Engineer: The target is a bacterial toxin, and the site mixes exposed hydrophobic side chains with many lysines and arginines. A binder has to cover the greasy parts without stranding the charges beside them. Ours is a helical minibinder of 74 residues.

Target sequence: MKDIRWNTEKNQKLIDERGISFENIVDYLERGEILEVFDHPNQDKYKAQKVFSIQITDYVYLVPFVETESEIFLKTIIPSRQATKKHRGGK

Starting binder: QNLEDLIDMLIFLIEFFIYIFYYFANSDGGDSEDAEEDMKDFQEEAKDAYEDFKETAKENAEEQREKEKKKKKQ

Backbone model:
């Protein structure tokens, strides 16, 4: 897997305000527990920008990131009620 | 991180939020309360990115002033 990095001040803010960290996200990425990967709709300008969709317990998070040849840089972790509802559907 | 990267992050959040909003709103007949709550979280992220931009611009201006002070002493 590519190196995964993030801004440490942002990570602390996420821990303080949302109780979730980029380390938590890395645990799911390393296990391959990713629901979806969204490509940026503007591929002409922003093709390196993508979003992971990751379920942690009963909630789904969107994780914007930038991917290069050498690394993945995580930008933030945003809970999504719409994505959660989609994946709470029945069998 | 420079100011250009912070502006790119703001554009990233805004454009991707619009895309994801339409993607989920069209998939299941739309739940406006869930969309409104997701909008609040995205707005908070955009606000944080904007505050980071202002902080970085202030720091760059202070560094430039310090460089100018050192040149004047010589």
């Amino acid at each position: 897997m590519k190196d995964i990095r993030w801004n440490t001040e942002k990570n602390q803010k996420l821990i303080d305000e949302r109780g979730i960290s980029f380390e938590n996200i890395v645990d799911y990425l390393e296990r391959g527990e990713i629901l979806e990967v969204f490509d940026h709709p503007n591929q002409d300008k922003y093709k390196a920008q993508k979003v992971f969709s990751i379920q942690i317990t009963d909630y789904v998070y969107l994780v914007p990131f930038v991917e290069t040849e050498s690394e993945i840089f995580l930008k933030t972790i945003i809970p999504s009620r719409q994505a959660t509802k989609k994946h709470r559907g029945g069998k | 991180q420079n100011l250009e990267d912070l502006i790119d992050m703001l554009i990233f959040l805004i454009e991707f939020f619009i895309y994801i909003f339409y993607y989920f709103a069209n998939s299941d007949g739309g739940d406006s309360e869930d969309a409104e709550e997701d909008m609040k979280d995205f707005q908070e992220e955009a606000k944080d990115a904007y505050e980071d931009f202002k902080e970085t611009a202030k720091e760059n201006a202070e560094e430039q002033r310090e460089k100018e002070k050192k040149k004047k002493k010589q």

Analyst: Every structure and outcome here reflects a computed view of the interface, and none is a laboratory measurement.

Engineer: Would a mutant with Phe12→Gly and Ile20→Leu, both in the binder's first helix, be a stronger or weaker candidate?

Analyst: Stronger, the prediction says, so it becomes the current lead. Phe12 rests against target His40, Gln49, Val51 and Pro64, whereas Gly12 hydrogen-bonds through its backbone to His40. Ile20 only grazes target Leu62, while Leu20 settles against Phe38 and Val51. Binder Asp8, Phe16 and Phe17 also gain contacts. Removing a bulky ring may let the helix sit closer, but neither substitution can be credited alone.

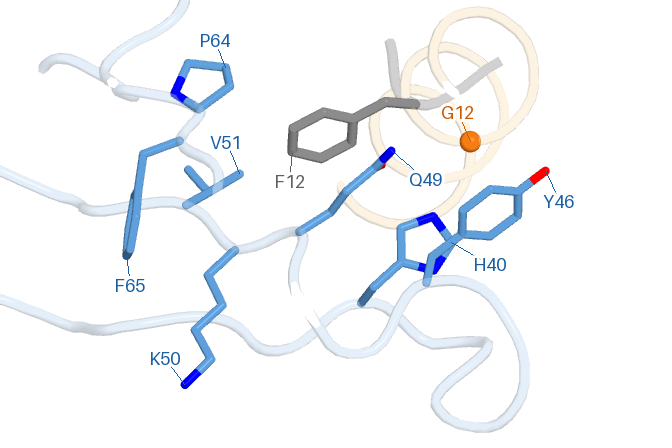
Phe12→Gly near target His40, Gln49, Val51 and Pro64, with the old side chain gray, the new one orange and target residues blue. These views use one predicted model apiece and draw its polar contacts as dashes; only those that persist from model to model count as bonds in the text.

Engineer: Does Phe16→Pro, in the same helix, make the binder stickier?

Analyst: No, it is predicted to be less sticky. Phe16 lies against target Phe38 through Pro41 and Gln49 through Val51, and proline keeps only His40. It probably leaves that patch unfilled, and may also bend the helix.

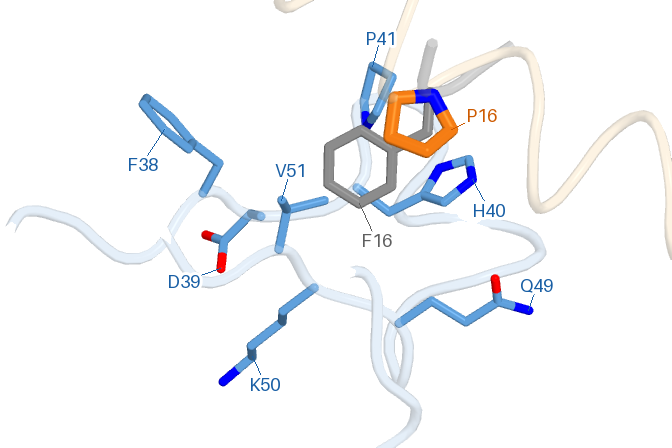
Phe16→Pro near target Phe38, His40, Pro41 and Val51.

Engineer: What's the verdict on Met9→Glu, earlier in that helix?

Analyst: Favourable: predicted binding improves, and this is now the current lead. Met9 merely brushes target Gln49, Val66 and Lys75. Glu9 forms a salt bridge with Lys75 and a backbone hydrogen bond to Gln49. An acid seems to make better use of the nearby lysine than a hydrophobic chain does.

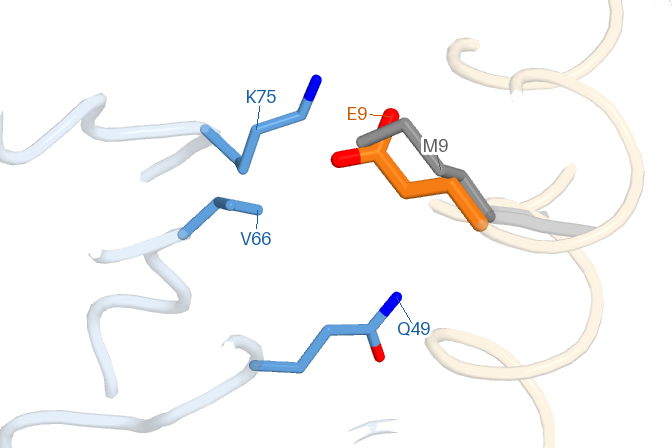
Met9→Glu near target Gln49, Val66 and Lys75.

Engineer: Does Phe16→Tyr, with Asp48→Glu in the second helix, weaken or strengthen the grip?

Analyst: It greatly weakens the modelled grip. Tyr16 hydrogen-bonds to the backbone of target Phe38 and Val51 but leaves Gln49, and binder Glu9 and Leu13 lose their bonds to Gln49 too. Asp48 pairs with target Lys10 and Lys13, Glu48 only with Lys10. Fitting in the hydroxyl may displace the helix, though either substitution could be responsible.

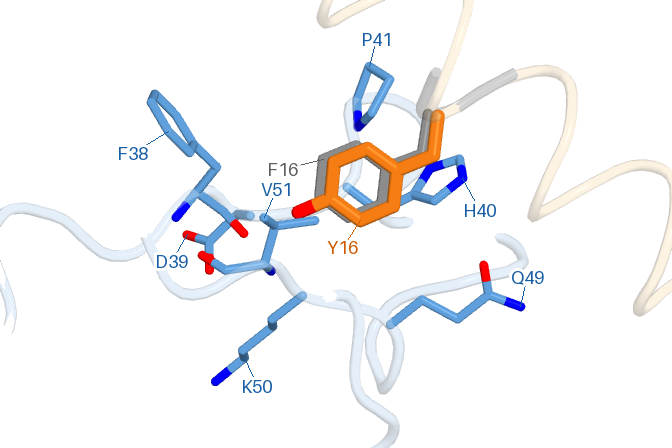
Phe16→Tyr near target Phe38, Gln49 and Val51.

Engineer: What are Tyr23→Lys in the first helix and Phe42→Tyr in the second likely to do?

Analyst: Likely nothing to predicted binding, so the current lead stays. Lys23 still touches target Phe38 but gives up the tyrosine's hydrogen bond to Glu36 and its contact with Lys86. Tyr42 keeps target Ile78 and loses Leu62. A new salt bridge from binder Glu44 to target Arg18 might offset those losses.

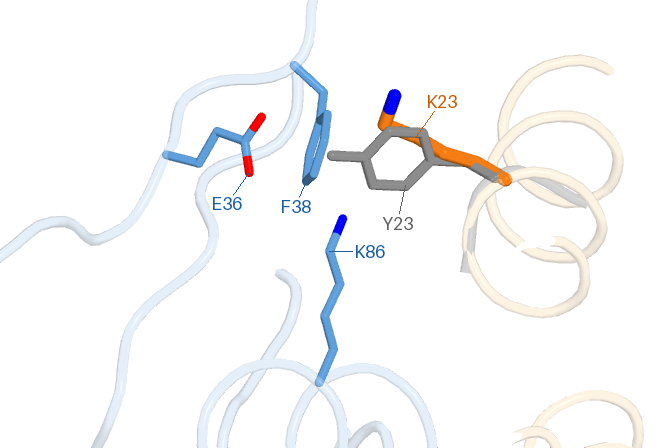
Tyr23→Lys near target Glu36, Phe38 and Lys86.

Engineer: Does Glu9→Arg, together with Glu37→Lys in the second helix, improve binding?

Analyst: No, computed binding gets worse. Arg9 retains the backbone bond to target Gln49 but loses the salt bridge to Lys75. Lys37 lies against target Arg81, as the glutamate does. Both substitutions put positive charge beside positive charge, a plausible reason for the decline.

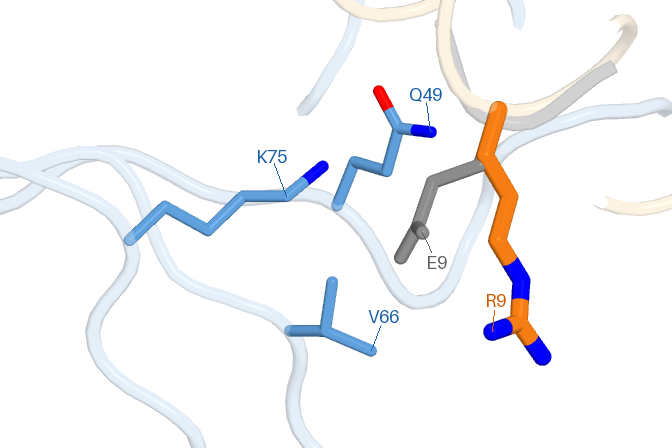
Glu9→Arg near target Gln49, Val66 and Lys75.

Engineer: Would Phe24→Trp in the first helix, with Asp41→Asn in the second, make a stronger or weaker candidate?

Analyst: Neither; it seems equivalent in the prediction and isn't kept. Trp24 meets the same target residues as the phenylalanine: Phe38, Leu62, Gln82, Ala83 and Lys86. Asn41 has only a glancing contact with target Ile78, where Asp41 sits firmly. Position 24 apparently has room for a larger ring.

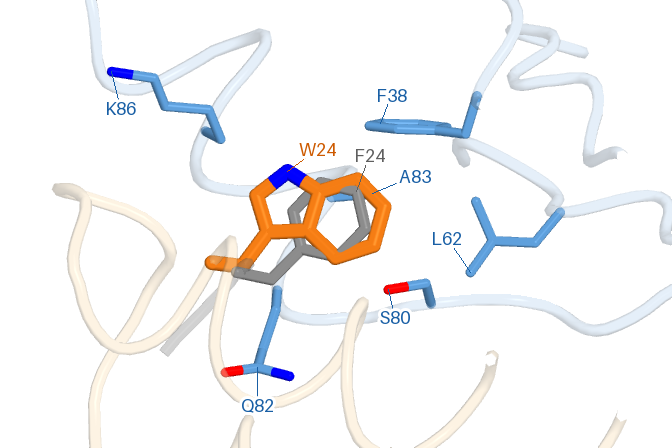
Phe24→Trp near target Phe38, Leu62, Gln82, Ala83 and Lys86.

Engineer: Does Phe21→Leu, in the first helix, make it stickier?

Analyst: Yes, stickier as modelled, and it becomes the current lead. Phe21 hardly reaches target Gln82, whereas Leu21 makes a backbone hydrogen bond to it. Binder Tyr23 also gains a hydrogen bond to target Lys86. Leucine's side chain makes neither bond, so the benefit is probably indirect, perhaps through easier seating of this part of the helix.

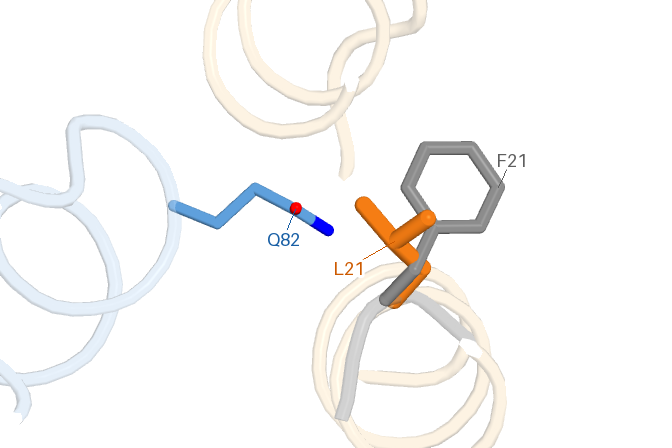
Phe21→Leu near target Gln82.

Engineer: What's the verdict on Tyr19→Phe, also in the first helix?

Analyst: Neutral. Predicted binding is unchanged, and Tyr19 stays. Either ring rests on target Pro41, so the hydroxyl looks dispensable. The bonds from binder Leu21 to target Gln82 and from Tyr23 to Lys86 disappear, while binder Asp34 gains a salt bridge to target Arg81.

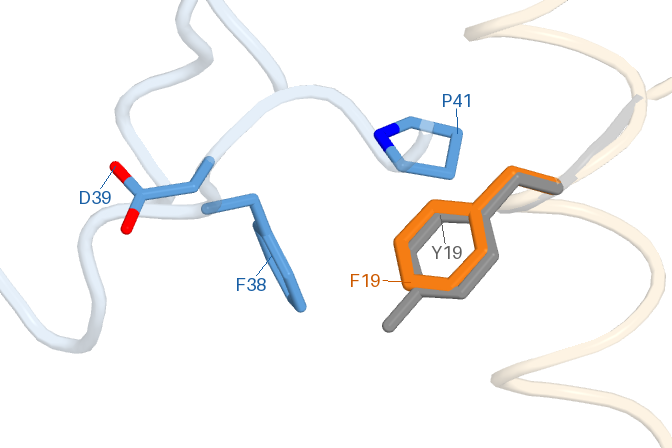
Tyr19→Phe near target Phe38, Asp39 and Pro41.

Engineer: Do Asp8→Pro in the first helix and Asp48→Lys in the second weaken or strengthen the grip?

Analyst: They weaken it, by the prediction. Pro8 preserves the backbone bond to target Tyr46. Lys48 trades the salt bridges with target Lys10 and Lys13 for one with Glu17, and comes close to the like-charged Arg18. Reversing the charge in this mostly basic patch may be costly, although proline could also disturb its helix.

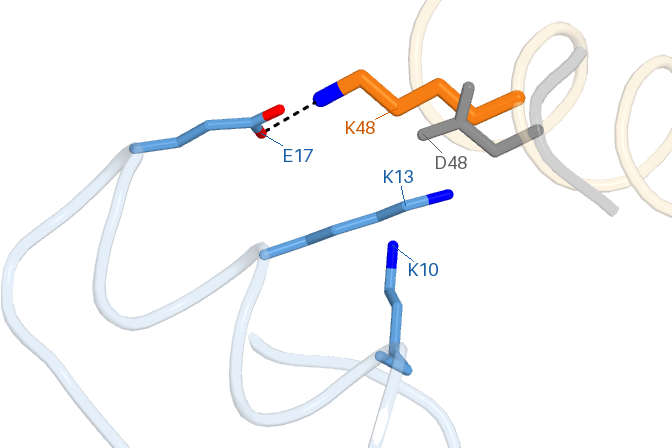
Asp48→Lys near target Lys10, Lys13 and Glu17.

Engineer: What is Tyr23→Lys likely to do when paired with Ala35→Phe in the second helix?

Analyst: Likely diminish binding, as computed. Lys23 keeps target Phe38 but loses the hydrogen bonds to Glu36 and Lys86. Phe35 presses against target Gln82, which alanine scarcely reaches. Lys23 also appears in a neutral mutant, so the cost may come from the added bulk at 35, or from Tyr23 now having the Lys86 bond to lose.

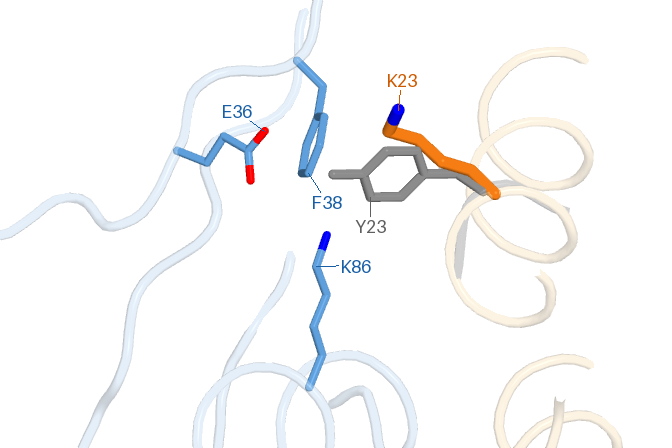
Tyr23→Lys near target Glu36, Phe38 and Lys86.

Engineer: Does Phe16→Tyr with Tyr23→Phe improve binding?

Analyst: No, predicted binding is far worse. Tyr16 bonds to the backbone of target Phe38, Asp39 and Val51, and again leaves Gln49. Phe23 stays on target Phe38 but cannot hydrogen-bond to Glu36 or Lys86. Both mutants containing Tyr16 fall sharply, which casts suspicion on its hydroxyl without isolating it. Extra hydrogen bonds need not repay the cost of burying a polar group.

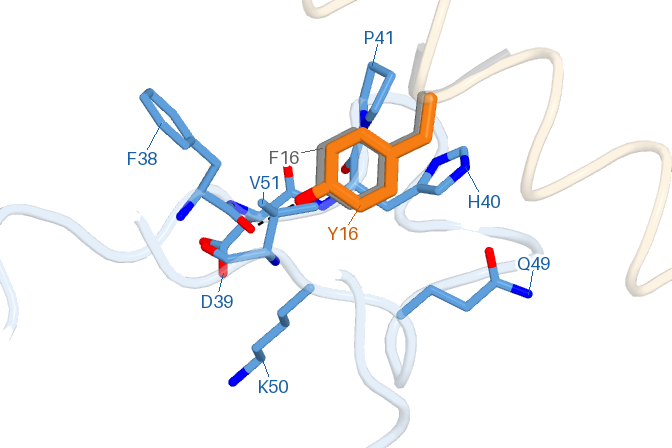
Phe16→Tyr near target Phe38, Asp39, Gln49 and Val51.

Engineer: Would Asp38→Glu and Phe42→Met, both in the second helix, give a stronger or weaker candidate?

Analyst: A much weaker one, the prediction suggests. Asp38 hydrogen-bonds to target Ser80 and to the backbone of Arg81 and Gln82. Glu38 keeps the Ser80 bond but loses the backbone ones, perhaps because it is too long for that geometry. Met42 abandons target Ile78 and only skims Leu62, both of which Phe42 covers. Either loss could matter.

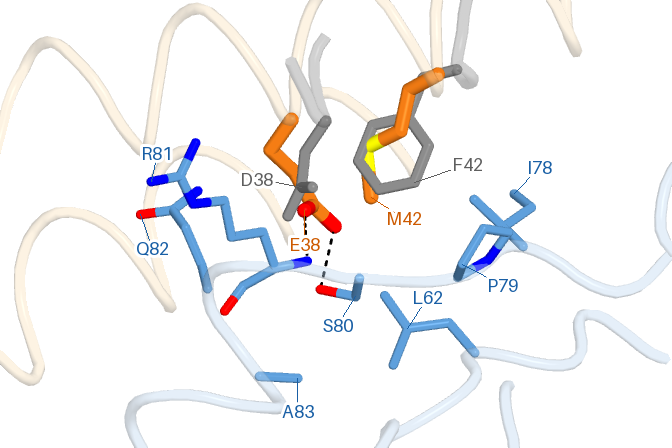
Asp38→Glu and Phe42→Met near target Leu62, Ile78, Ser80, Arg81 and Gln82.

Engineer: Do Gly30→Val, in the loop between the helices, and Phe42→Tyr make it stickier?

Analyst: Yes, it is expected to be stickier, and both pass into the current lead. Gly30 has no lasting contact, whereas Val30 nestles against target Gln82, Lys85 and Lys86, whose long side chains offer hydrocarbon surface. Tyr42 again keeps target Ile78 and loses Leu62. Binder Asp34 gains a salt bridge to target Arg81, while the Asp31 bridge to Lys85 and the Tyr23 bond to Lys86 go. The new contacts point toward valine, but it never appears alone.

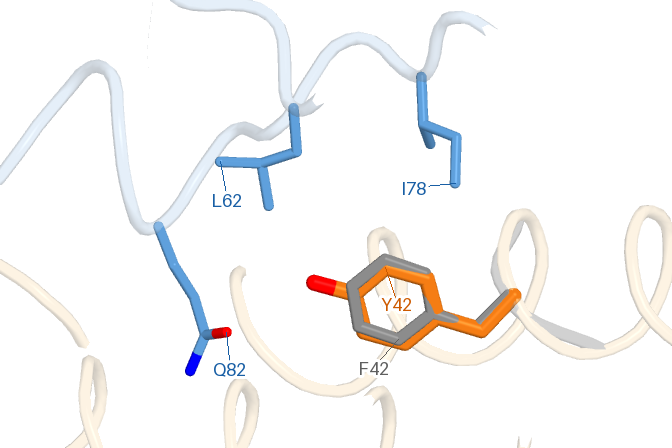
Phe42→Tyr near target Leu62, Ile78 and Gln82.

Engineer: What's the verdict on Phe24→Glu with Asp48→Asn?

Analyst: Very unfavourable, with much weaker predicted binding. Glu24 forms a salt bridge with target Lys86, but gives up the ring's contacts with Phe38, Leu62 and Ala83 and sits near the acidic Glu36. Uncharged Asn48 loses the bridges to target Lys10 and Lys13. The new ion pair seems poor compensation for the lost hydrophobic cover and charge pairing.

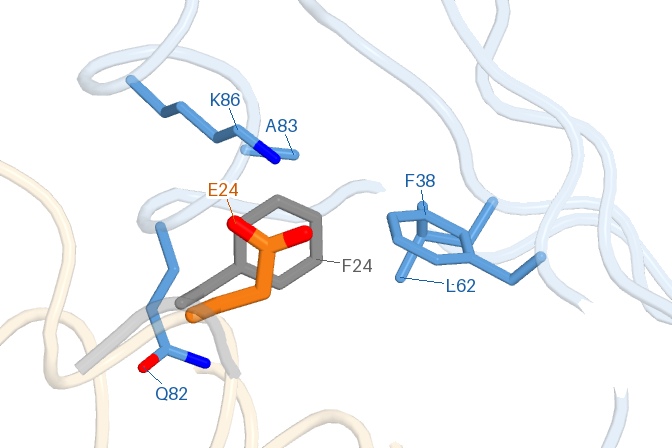
Phe24→Glu near target Phe38, Leu62, Ala83 and Lys86.

Engineer: Does Asp52→Glu, further along the second helix, weaken or strengthen the grip?

Analyst: Neither, the modelled grip is essentially unchanged, and Asp52 stays. Neither acid makes a persistent contact with the target, so the extra length presumably has nothing to act on.

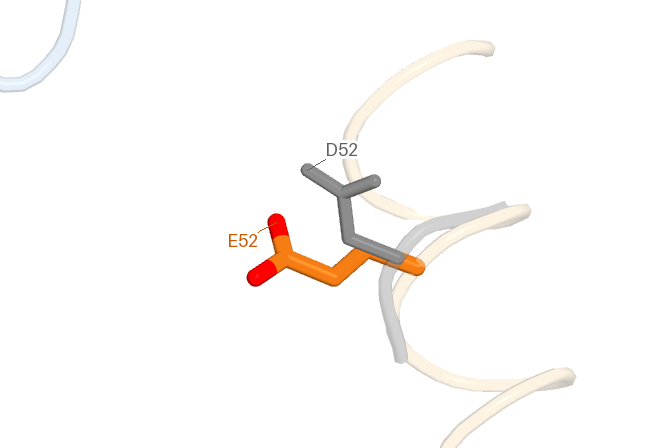
Asp52→Glu, with no target residue close enough to be drawn.

Engineer: What are Phe16→Arg and Phe17→Gln, neighbours in the first helix, likely to do?

Analyst: Likely diminish predicted binding severely. Phe16 normally fills the patch around target Phe38, His40 and Val51, and Phe17 touches Ile78. The mutant has no reliable modelled placement, so its contacts can't be described. Replacing both rings with charged or polar chains plausibly removes the helix's hydrophobic anchor.

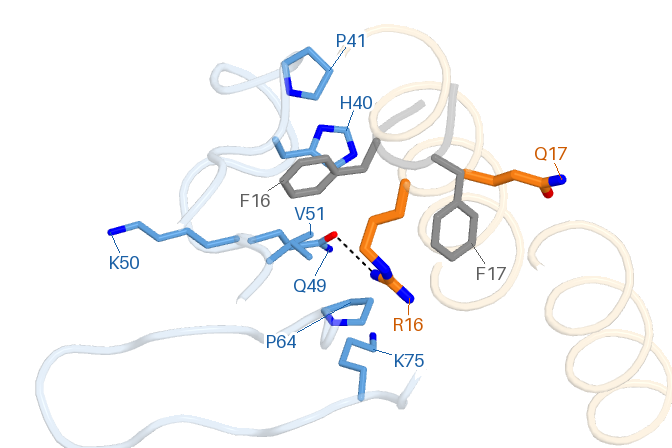
Phe16→Arg and Phe17→Gln near target His40, Pro41, Gln49 and Val51.

Engineer: Which design comes out best overall?

Analyst: The one combining Met9→Glu, Phe12→Gly, Ile20→Leu, Phe21→Leu, Gly30→Val and Phe42→Tyr. It is predicted to bind far better than the start, with a confidently modelled interface.

Final binder: QNLEDLIDELIGLIEFFIYLLYYFANSDGVDSEDAEEDMKDYQEEAKDAYEDFKETAKENAEEQREKEKKKKKQ

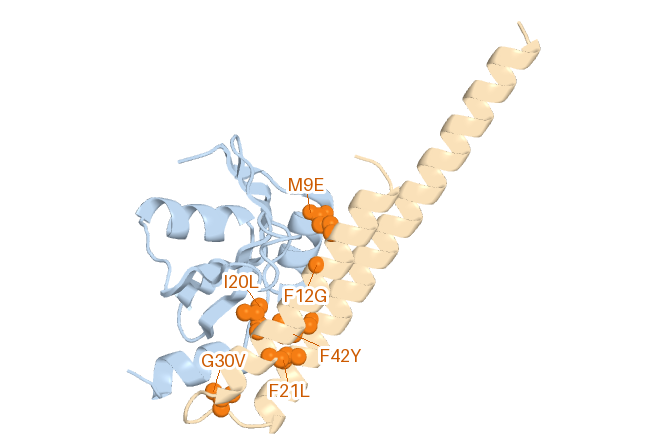
The whole final complex, with the target pale blue, the binder pale orange and side chains that differ from the start as orange spheres.

Engineer: So what does this target want from a binder?

Analyst: The predictions favour a hydrophobic first helix lying across target Phe38, His40 and Val51. Its centre is binder Phe16, since every mutant replacing it fares worse. They also favour Gly12 together with Leu20, leucine at 21, and aromatic rings at 19 and 24. On the second helix they favour a ring at 42 against target Ile78, and in the loop Val30 against Gln82, Lys85 and Lys86.

Around that core, they favour acids facing the target's basic residues: Glu9 by Lys75, and Asp48 by Lys10 and Lys13. Binder Glu45 also pairs with target Lys10 and Arg18, though it is never varied. Short Asp38 appears suited to the target backbone at Arg81 and Gln82.

They argue against proline, tyrosine or arginine at 16, an acid at 24, a longer acid at 38, and positive charges facing the target's lysines and arginines. Much of that evidence comes from paired substitutions, so the share belonging to each position remains uncertain.